# Fitting a nanobody to an acidic loop and its neighbors on a DUF3786 protein

The site on this bacterial DUF3786 domain-containing protein sets a run of acidic loop residues beside aromatic and aliphatic side chains. Carboxylates are costly to take out of water without a polar partner, while nonpolar groups benefit from being covered. A binder, here a 122-residue nanobody (VHH), has to accommodate both within a small area.

Target sequence: MLGACDVPLTGALITFRELPSGEFYYEPFLKRAQVPLVKTFGLNYELFHAAGEKLGGKGAAMGDVSMSFWPFPKIPVTLLLWREDEEFPPDGNILFDASIKDILPVEDIAFLAGTVVYKLMAFSGV

Starting nanobody sequence: QVQLQESGGGLVQPGGSLRLSCSASGSDSDFNAMGWYRQALGKQRELVANITTAGITKYIDSVKGRFTISRDNAKNMVYLQMNSLKPEDTAVYFCNAKLRHWWRPGSYESYWGQGTQVTVSS

Backbone model:
Amino acid sequence: MLGACDVPLTGALITFRELPSGEFYYEPFLKRAQVPLVKTFGLNYELFHAAGEKLGGKGAAMGDVSMSFWPFPKIPVTLLLWREDEEFPPDGNILFDASIKDILPVEDIAFLAGTVVYKLMAFSGV
Amino acid sequence: QVQLQESGGGLVQPGGSLRLSCSASGSDSDFNAMGWYRQALGKQRELVANITTAGITKYIDSVKGRFTISRDNAKNMVYLQMNSLKPEDTAVYFCNAKLRHWWRPGSYESYWGQGTQVTVSS
């Protein structure tokens, strides 16, 4: 993590699979982070927002409902959800600033995303 | 360019089983949802089942308990296990994949396969 404070944000958001070696760690990322996010909050957006505010998150204008978090000062993590419709159940994703590839190895990024989601679940009382 | 390829259709007797498969090629894109629709002769295409990357599913009532949808996210594959097949399940079954855009609500791109015939007859 040396030099993390010196890596500038790009402003370009990417998914986990877009990371170098993201494909190899995609299933752990889904299990640790994306699946729990959607299963816990996908039908309860008020709970998502309330827990996110307790964790110090900020609303974002992405998907149907979204919030950004700063587990480290220069490492934002954005969680988003899409509402169900008549054909599809609810869904979600997790976005990172593209600078993250220069700060953390992909396995640690998956762990970090899971930590943010786990803390949200703890603040929601689930 | 995304291409979807179905397989596993065929002729089966009532009460029988089939397993449909669909592969997405031409992209390693994160499809938010994949699923199956069907169209019987002279009828409109209808949803059968959909599944998200998180494994959350939606089925029409007429197939609940008989059909099971599953997916392999890493391979962009979706499967439909069809058990206890009935003549009314006879249709062309289409694979569908959807990409949702994180920068705007409610929108997605939809991709369709060519279809595979399922016929349930004595």

All structures and effects on binding described here are computed, not measured. Numbering is sequential along each chain and follows no antibody scheme.

In the starting model, the binder's framework and CDR2 meet the target loop spanning E84 to P90, CDR1 reaches target R17, and CDR3 lies across target W82, L13, M62 and L95. Each variant is made from, and compared with, the best design so far, called the parent sequence.

## 1. K58R

K58R, in CDR2, leaves the modelled interaction about as strong as before. The lysine hydrogen-bonds to the backbone of target D85 and E86 and lies along E86, E87 and F88. Arginine keeps the hydrogen bonds but rests only against E87. Elsewhere, binder N32 gains a hydrogen bond to target D91, and binder T53 trades its bond to target Q34 for contact with L30. Either long cation appears to suit the acidic loop, and K58 stays.

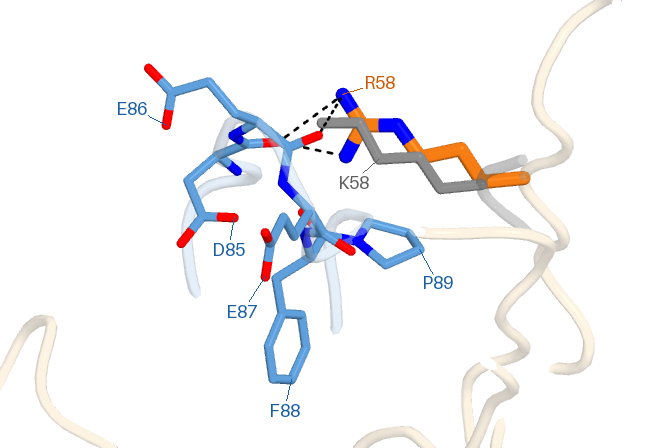
K58R beside target D85 through P89, with the old side chain in gray, the new one in orange and target residues in blue. Here and below, any dashes link polar atoms that lie close in one sampled model; the discussion ignores those that don't recur across predictions.

## 2. D30P/T52E

The pair D30P/T52E is strongly disfavored by the calculation. In the parent sequence, D30 in CDR1 forms a salt bridge with target R17, and T52 in CDR2 sits against target P89 and D91. The variant cannot be placed reliably, so its contacts are unknown. Glutamate could be crowded or repelled near D91, and proline could distort CDR1, but the two effects cannot be separated. Both edits are dropped.

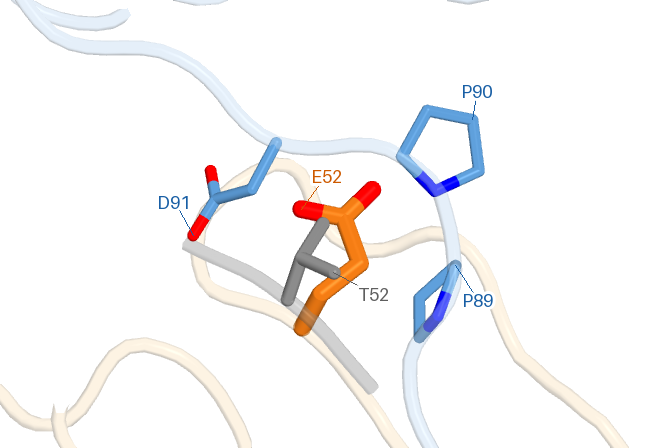
The T52E edit with target P89, P90 and D91.

## 3. P105I

With P105I, in CDR3, predicted binding is essentially unchanged. Proline and isoleucine both only graze target G63 and D64, so the new nonpolar side chain seems to find little to cover. A hydrogen bond from the backbone of binder G106 to target D64 disappears at no evident cost. The parent sequence keeps P105.

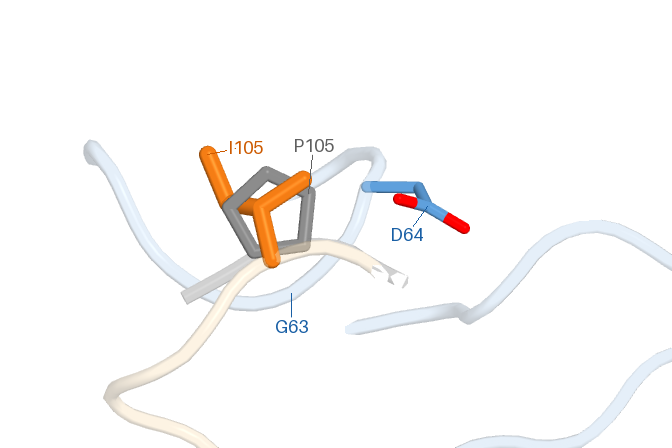
P105I next to target G63 and D64.

## 4. K98H

K98H, in CDR3, makes the modelled interaction stronger. Both side chains lie against target F88, and the only other changes are lost hydrogen bonds, from binder T53 to target Q34 and from binder G106 to target D64. The contacts alone therefore do not explain the gain. One possibility is that a flat, largely neutral imidazole suits the phenyl ring better than a flexible, charged lysine. H98 enters the parent sequence.

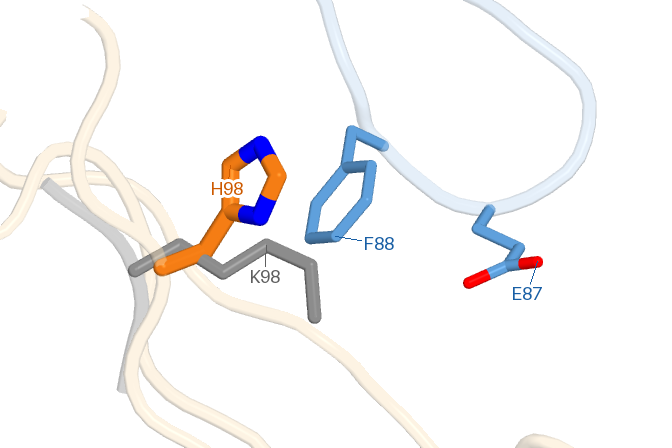
K98H with target E87 and F88.

## 5. P105L

P105L is neither favored nor disfavored by the calculation. Leucine, like proline, makes only glancing contact with target G63, while binder T53 picks up contact with target L30. Two branched aliphatic residues now give the same result, which suggests that this part of CDR3 has no pocket to fill. The edit is not kept.

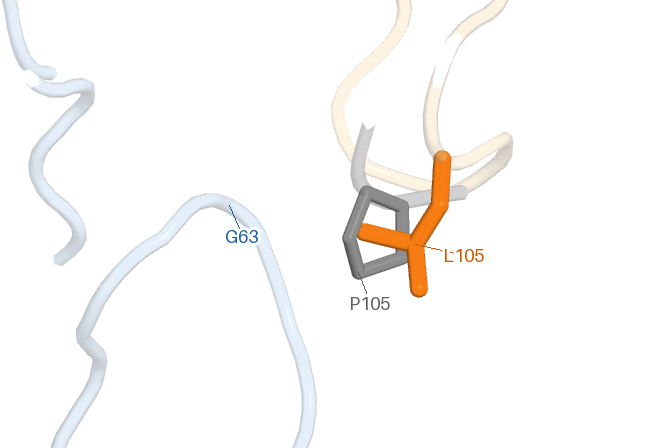
P105L near target G63.

## 6. D30S

After D30S, in CDR1, the modelled interaction holds steady. The salt bridge to target R17 gives way to a hydrogen bond from serine, which still rests against the arginine. Ion pairs at a protein surface often yield little net energy because water solvates both partners well, and that may apply here. D30 remains in the parent sequence.

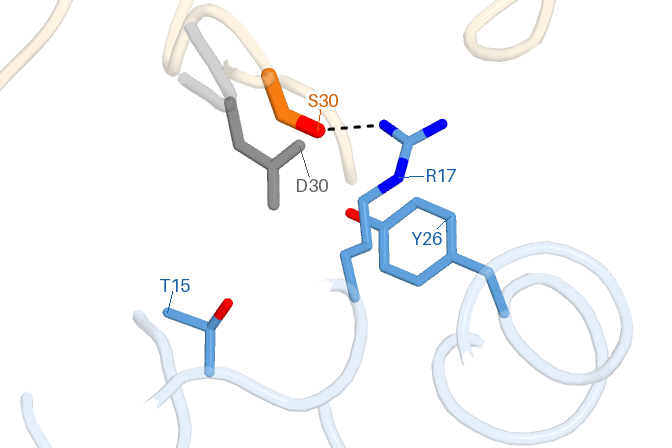
D30S with target T15, R17 and Y26.

## 7. D30T

D30T makes no appreciable difference to predicted binding. Threonine hydrogen-bonds to target R17 but has neither the salt bridge nor the close packing of aspartate. The negative charge at binder position 30 again looks dispensable in this background, and the parent sequence is unchanged.

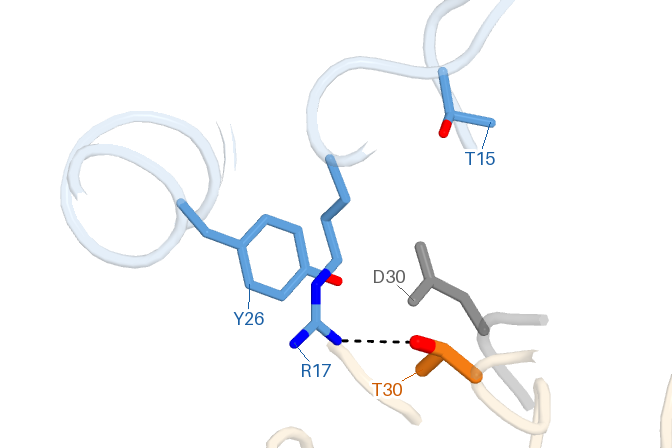
D30T alongside target T15, R17 and Y26.

## 8. K58D

With K58D, the modelled interaction gets much weaker. The parent's lysine donates hydrogen bonds to the backbone of target D85 and E86 and runs along E86 through P89, whereas the variant yields no dependable bound structure. Aspartate is short, cannot donate those bonds and brings negative charge to an acidic loop, any of which could contribute. K58 is retained.

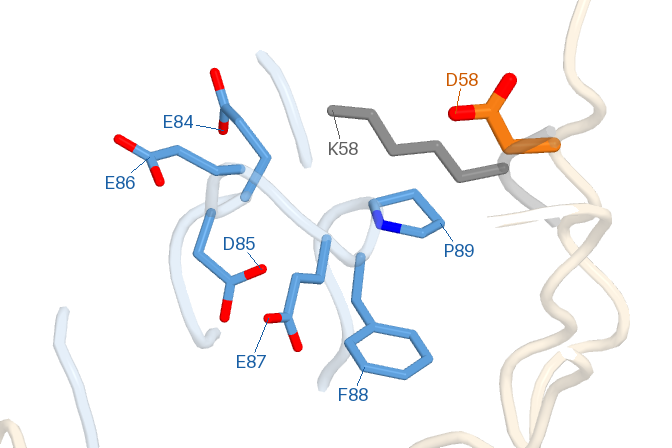
K58D at the target loop from E84 to P89.

## 9. K58E

K58E is heavily disfavored by the calculation. Glutamate only brushes target E87 and P89, without lysine's hydrogen bonds to the loop backbone, and binder framework residue L47 loses contact with E87. An extra methylene does not rescue the acid. Since arginine is tolerated and both acids fare badly, the likely requirement is a positively charged donor with a long reach. The edit is discarded.

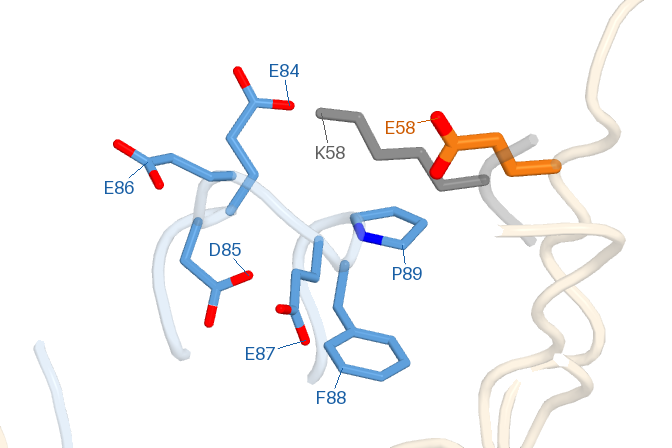
K58E with target E84, D85, E86, E87, F88 and P89.

## 10. D30W

D30W leaves computed binding roughly level with that of the parent sequence. Tryptophan gives up the salt bridge but lies against target R17 and Y26, and binder T53 regains its hydrogen bond to target Q34. Position 30 thus accepts small hydroxyl residues and a large aromatic one alike, as might be expected at an open rim of the interface. Aspartate stays.

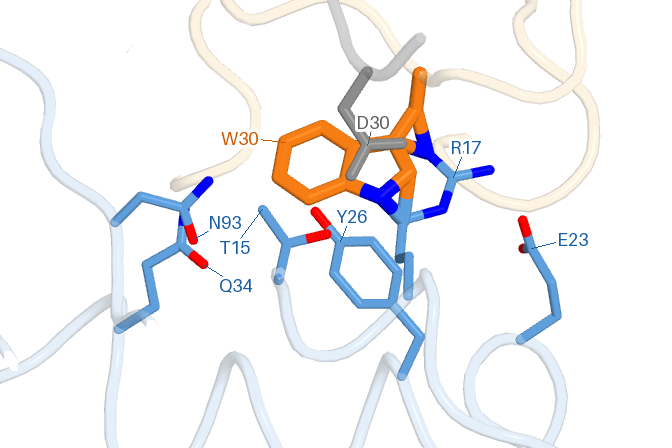
D30W among target residues including R17, E23, Y26 and Q34.

## 11. N32K

N32K, in CDR1, greatly weakens the modelled interaction. Asparagine is only in marginal contact with target W82 and D91, and the lysine variant has no trustworthy placement to inspect. A nearby carboxylate might seem to invite a cation, but lysine may be too long for the space or unable to pair its charge there. Sparse contacts evidently do not make a position free to change. N32 is kept.

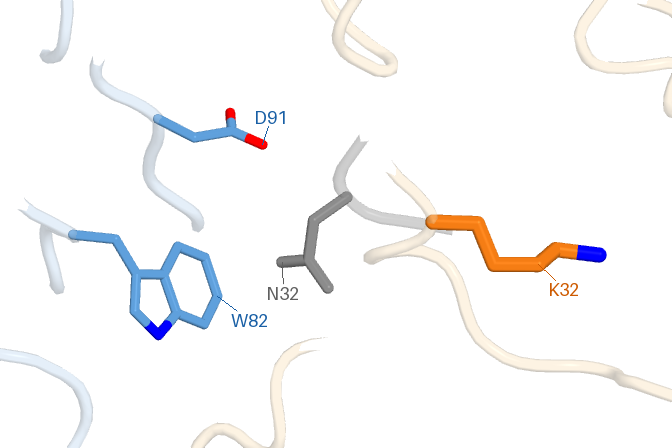
N32K near target W82 and D91.

## 12. R100F

R100F, in CDR3, is favored by the calculation. Arginine lies against target W82, hydrogen-bonds to the backbone of R83 and forms a salt bridge with D85. Phenylalanine gives up these polar links and contacts both W82 and F88. Binder A54 also reaches target V38, while binder Y37 loses its hydrogen bond to target E87.

Joining the target's aromatic rings is plausibly worth more than an ion pair that competes with water, even beside so acidic a loop. F100 is carried forward.

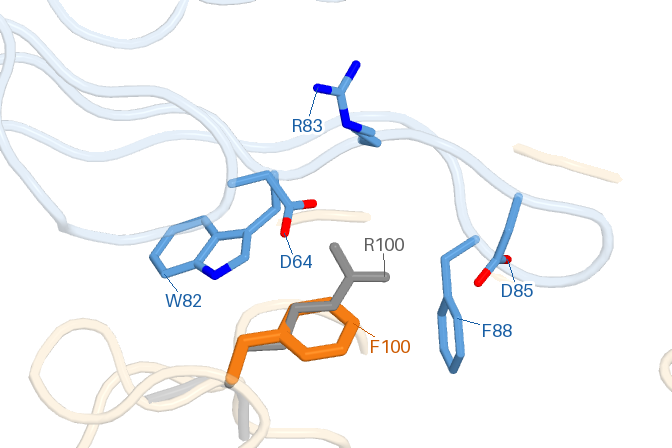
R100F with target D64, W82, R83, D85 and F88.

## 13. W103Y

With W103Y, also in CDR3, the modelled interaction gets stronger. Tryptophan has no persistent contact with the target, whereas tyrosine settles against target M62. Farther away, binder N32 gains a hydrogen bond to target N93, binder Y37 recovers its bond to target E87, and binder T52 meets target P90. The smaller ring may fit the methionine better and help the whole nanobody seat itself. Y103 joins the parent sequence.

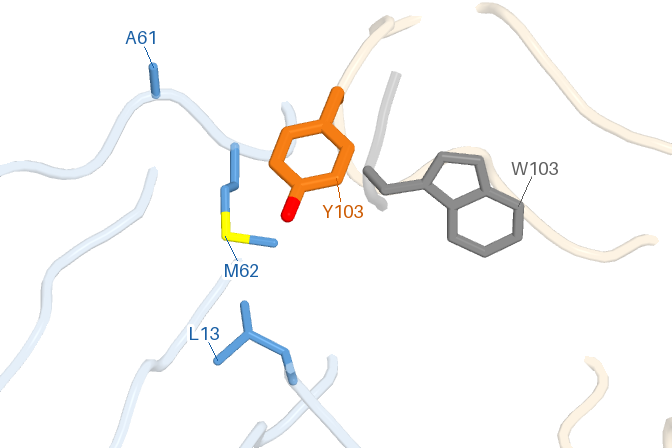
W103Y beside target L13, A61 and M62.

## 14. T52V/T53K

The CDR2 pair T52V/T53K strengthens the modelled interaction. Valine preserves threonine's contacts with target P89 and D91 but loses those with P90, including a backbone hydrogen bond. At binder position 53, a hydrogen bond to target D91 is replaced by lysine lying along target Q34. Binder D28 also comes close to the like charge of target E23.

Valine retains threonine's shape, and lysine's reach may improve the fit against the target helix, although this variant alone cannot apportion the gain. Both edits are carried forward.

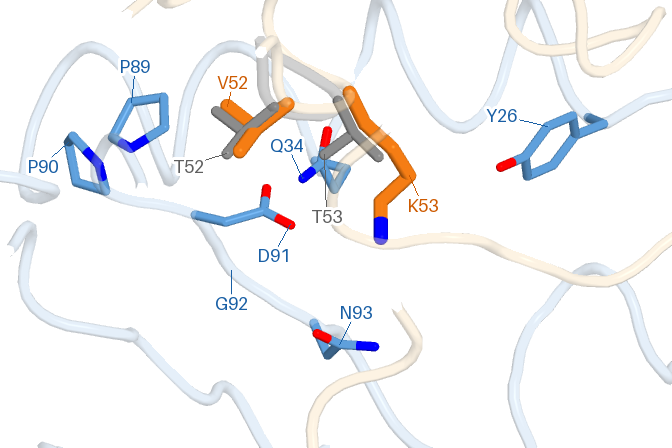
T52V/T53K among target residues including Q34, P89, P90 and D91.

## 15. K53T

K53T, which restores threonine while keeping V52, is sharply disfavored by the calculation. Lysine's packing against target Q34 gives way to faint contacts with Y26, L30, Q34 and D91, and binder Y103 leaves target M62. In CDR1, D30 swaps a hydrogen bond to target Y26 for the salt bridge with R17, and D28 moves away from target E23.

Those apparently helpful charge changes do not offset the loss. The reversal shows that K53 matters alongside V52 and suggests that valine alone does not account for the preceding gain. K53 stays.

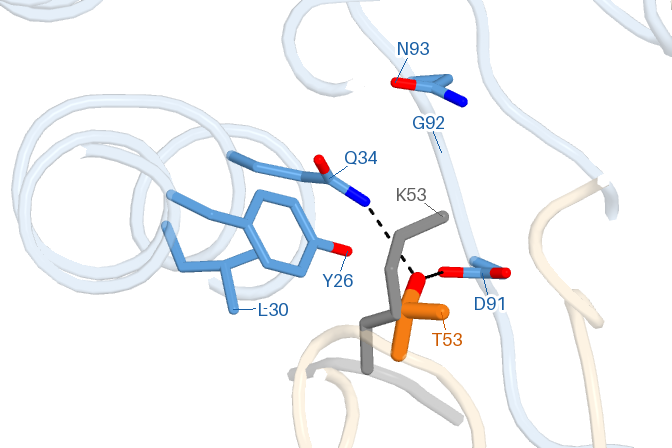
K53T with nearby target residues including Y26, L30, Q34 and D91.

## 16. V52I

V52I makes the modelled interaction far weaker. Valine sits against target P89 and D91, but with isoleucine the calculation settles on no reliable arrangement of the complex. Since the edit adds just one methylene, a tight space is the simplest inference. That would also fit the result for D30P/T52E, though a second edit complicates that comparison. The parent sequence keeps V52.

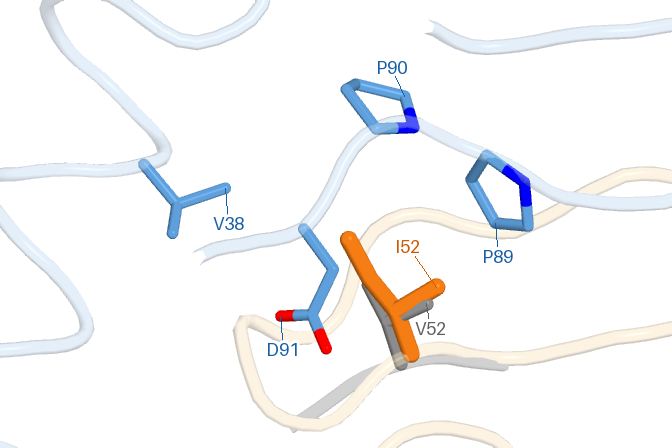
V52I, with the variant laid onto the earlier design's pose, beside target V38, P89, P90 and D91.

## 17. D28Y/D30A

With D28Y/D30A, in CDR1, predicted binding falls steeply. Binder D28 hydrogen-bonds through its backbone to target R17 and lies against E23 despite their like charges, whereas tyrosine makes no lasting contact. Alanine at position 30 still meets target R17 but loses aspartate's packing and hydrogen bond with Y26.

In the framework, N76 loses its hydrogen bond to target R17 and A74 loses contact with target E27, while binder I56 gains contact with target K39. This edge of the binder may be shifting, but neither edit can be blamed alone. Both are dropped.

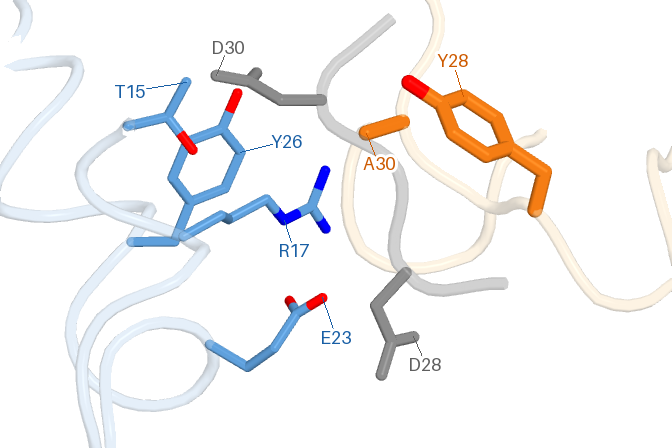
D28Y/D30A with target T15, R17, E23 and Y26.

## 18. D28S

D28S has little effect on the modelled interaction. Serine makes no sustained target contact, so the backbone bond to target R17 goes, along with the close approach to E23. Lost contact and relieved repulsion may cancel. Losing the D28 contacts therefore seems insufficient to explain variant 17, leaving tyrosine's bulk, D30A or their combination as candidates. The parent sequence is unchanged.

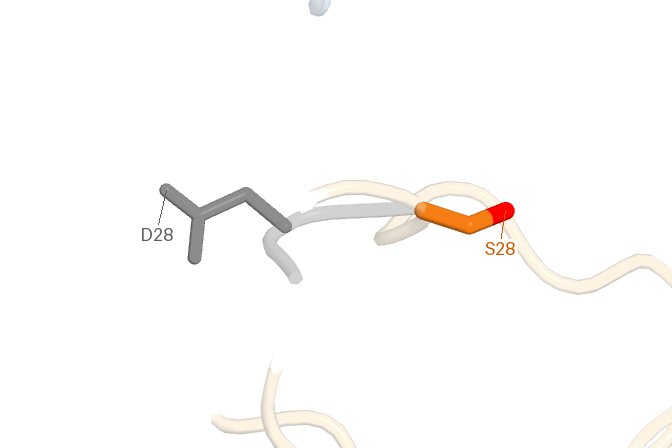
D28S, with the old binder laid onto the new pose and no target residue close enough to be drawn.

## The resulting design

The best design overall is variant 14, which carries T52V/T53K/K98H/R100F/W103Y. The calculation strongly favors it over the starting nanobody and predicts its interface with confidence.

Final nanobody sequence: QVQLQESGGGLVQPGGSLRLSCSASGSDSDFNAMGWYRQALGKQRELVANIVKAGITKYIDSVKGRFTISRDNAKNMVYLQMNSLKPEDTAVYFCNAHLFHWYRPGSYESYWGQGTQVTVSS

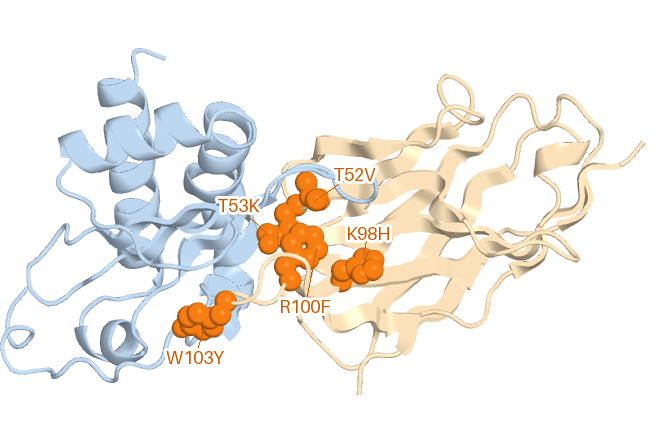
The whole final complex, with the target in pale blue, the binder in pale orange and side chains that differ from the start as orange spheres.

## What the predictions favor against this target

The predictions favor rings in CDR3: H98 against target F88, F100 against target W82 and F88, and Y103 against target M62. Fit seems to count for more than size, since tyrosine does better than tryptophan at position 103. Binder W102 covers the patch around target L13, M62 and L95, and binder Y37, N50 and Y108 hydrogen-bond to target E87, though no variant tests these residues.

In CDR2, the calculation prefers lysine or arginine at position 58, facing the backbone of the acidic loop. It also favors a compact valine at 52 together with lysine at 53, which reaches target Q34. Binder positions 28, 30 and 105 tolerate the single edits tried, without predicted gain.

The edits to avoid are acids at 58, isoleucine at 52, lysine at 32, a return to threonine at 53 beside V52, and the pairs D30P/T52E and D28Y/D30A. Overall, the predictions favor a binder that offers the acidic loop a long cationic donor, keeps position 52 small, and covers the neighboring nonpolar surface with well-fitted aromatic side chains.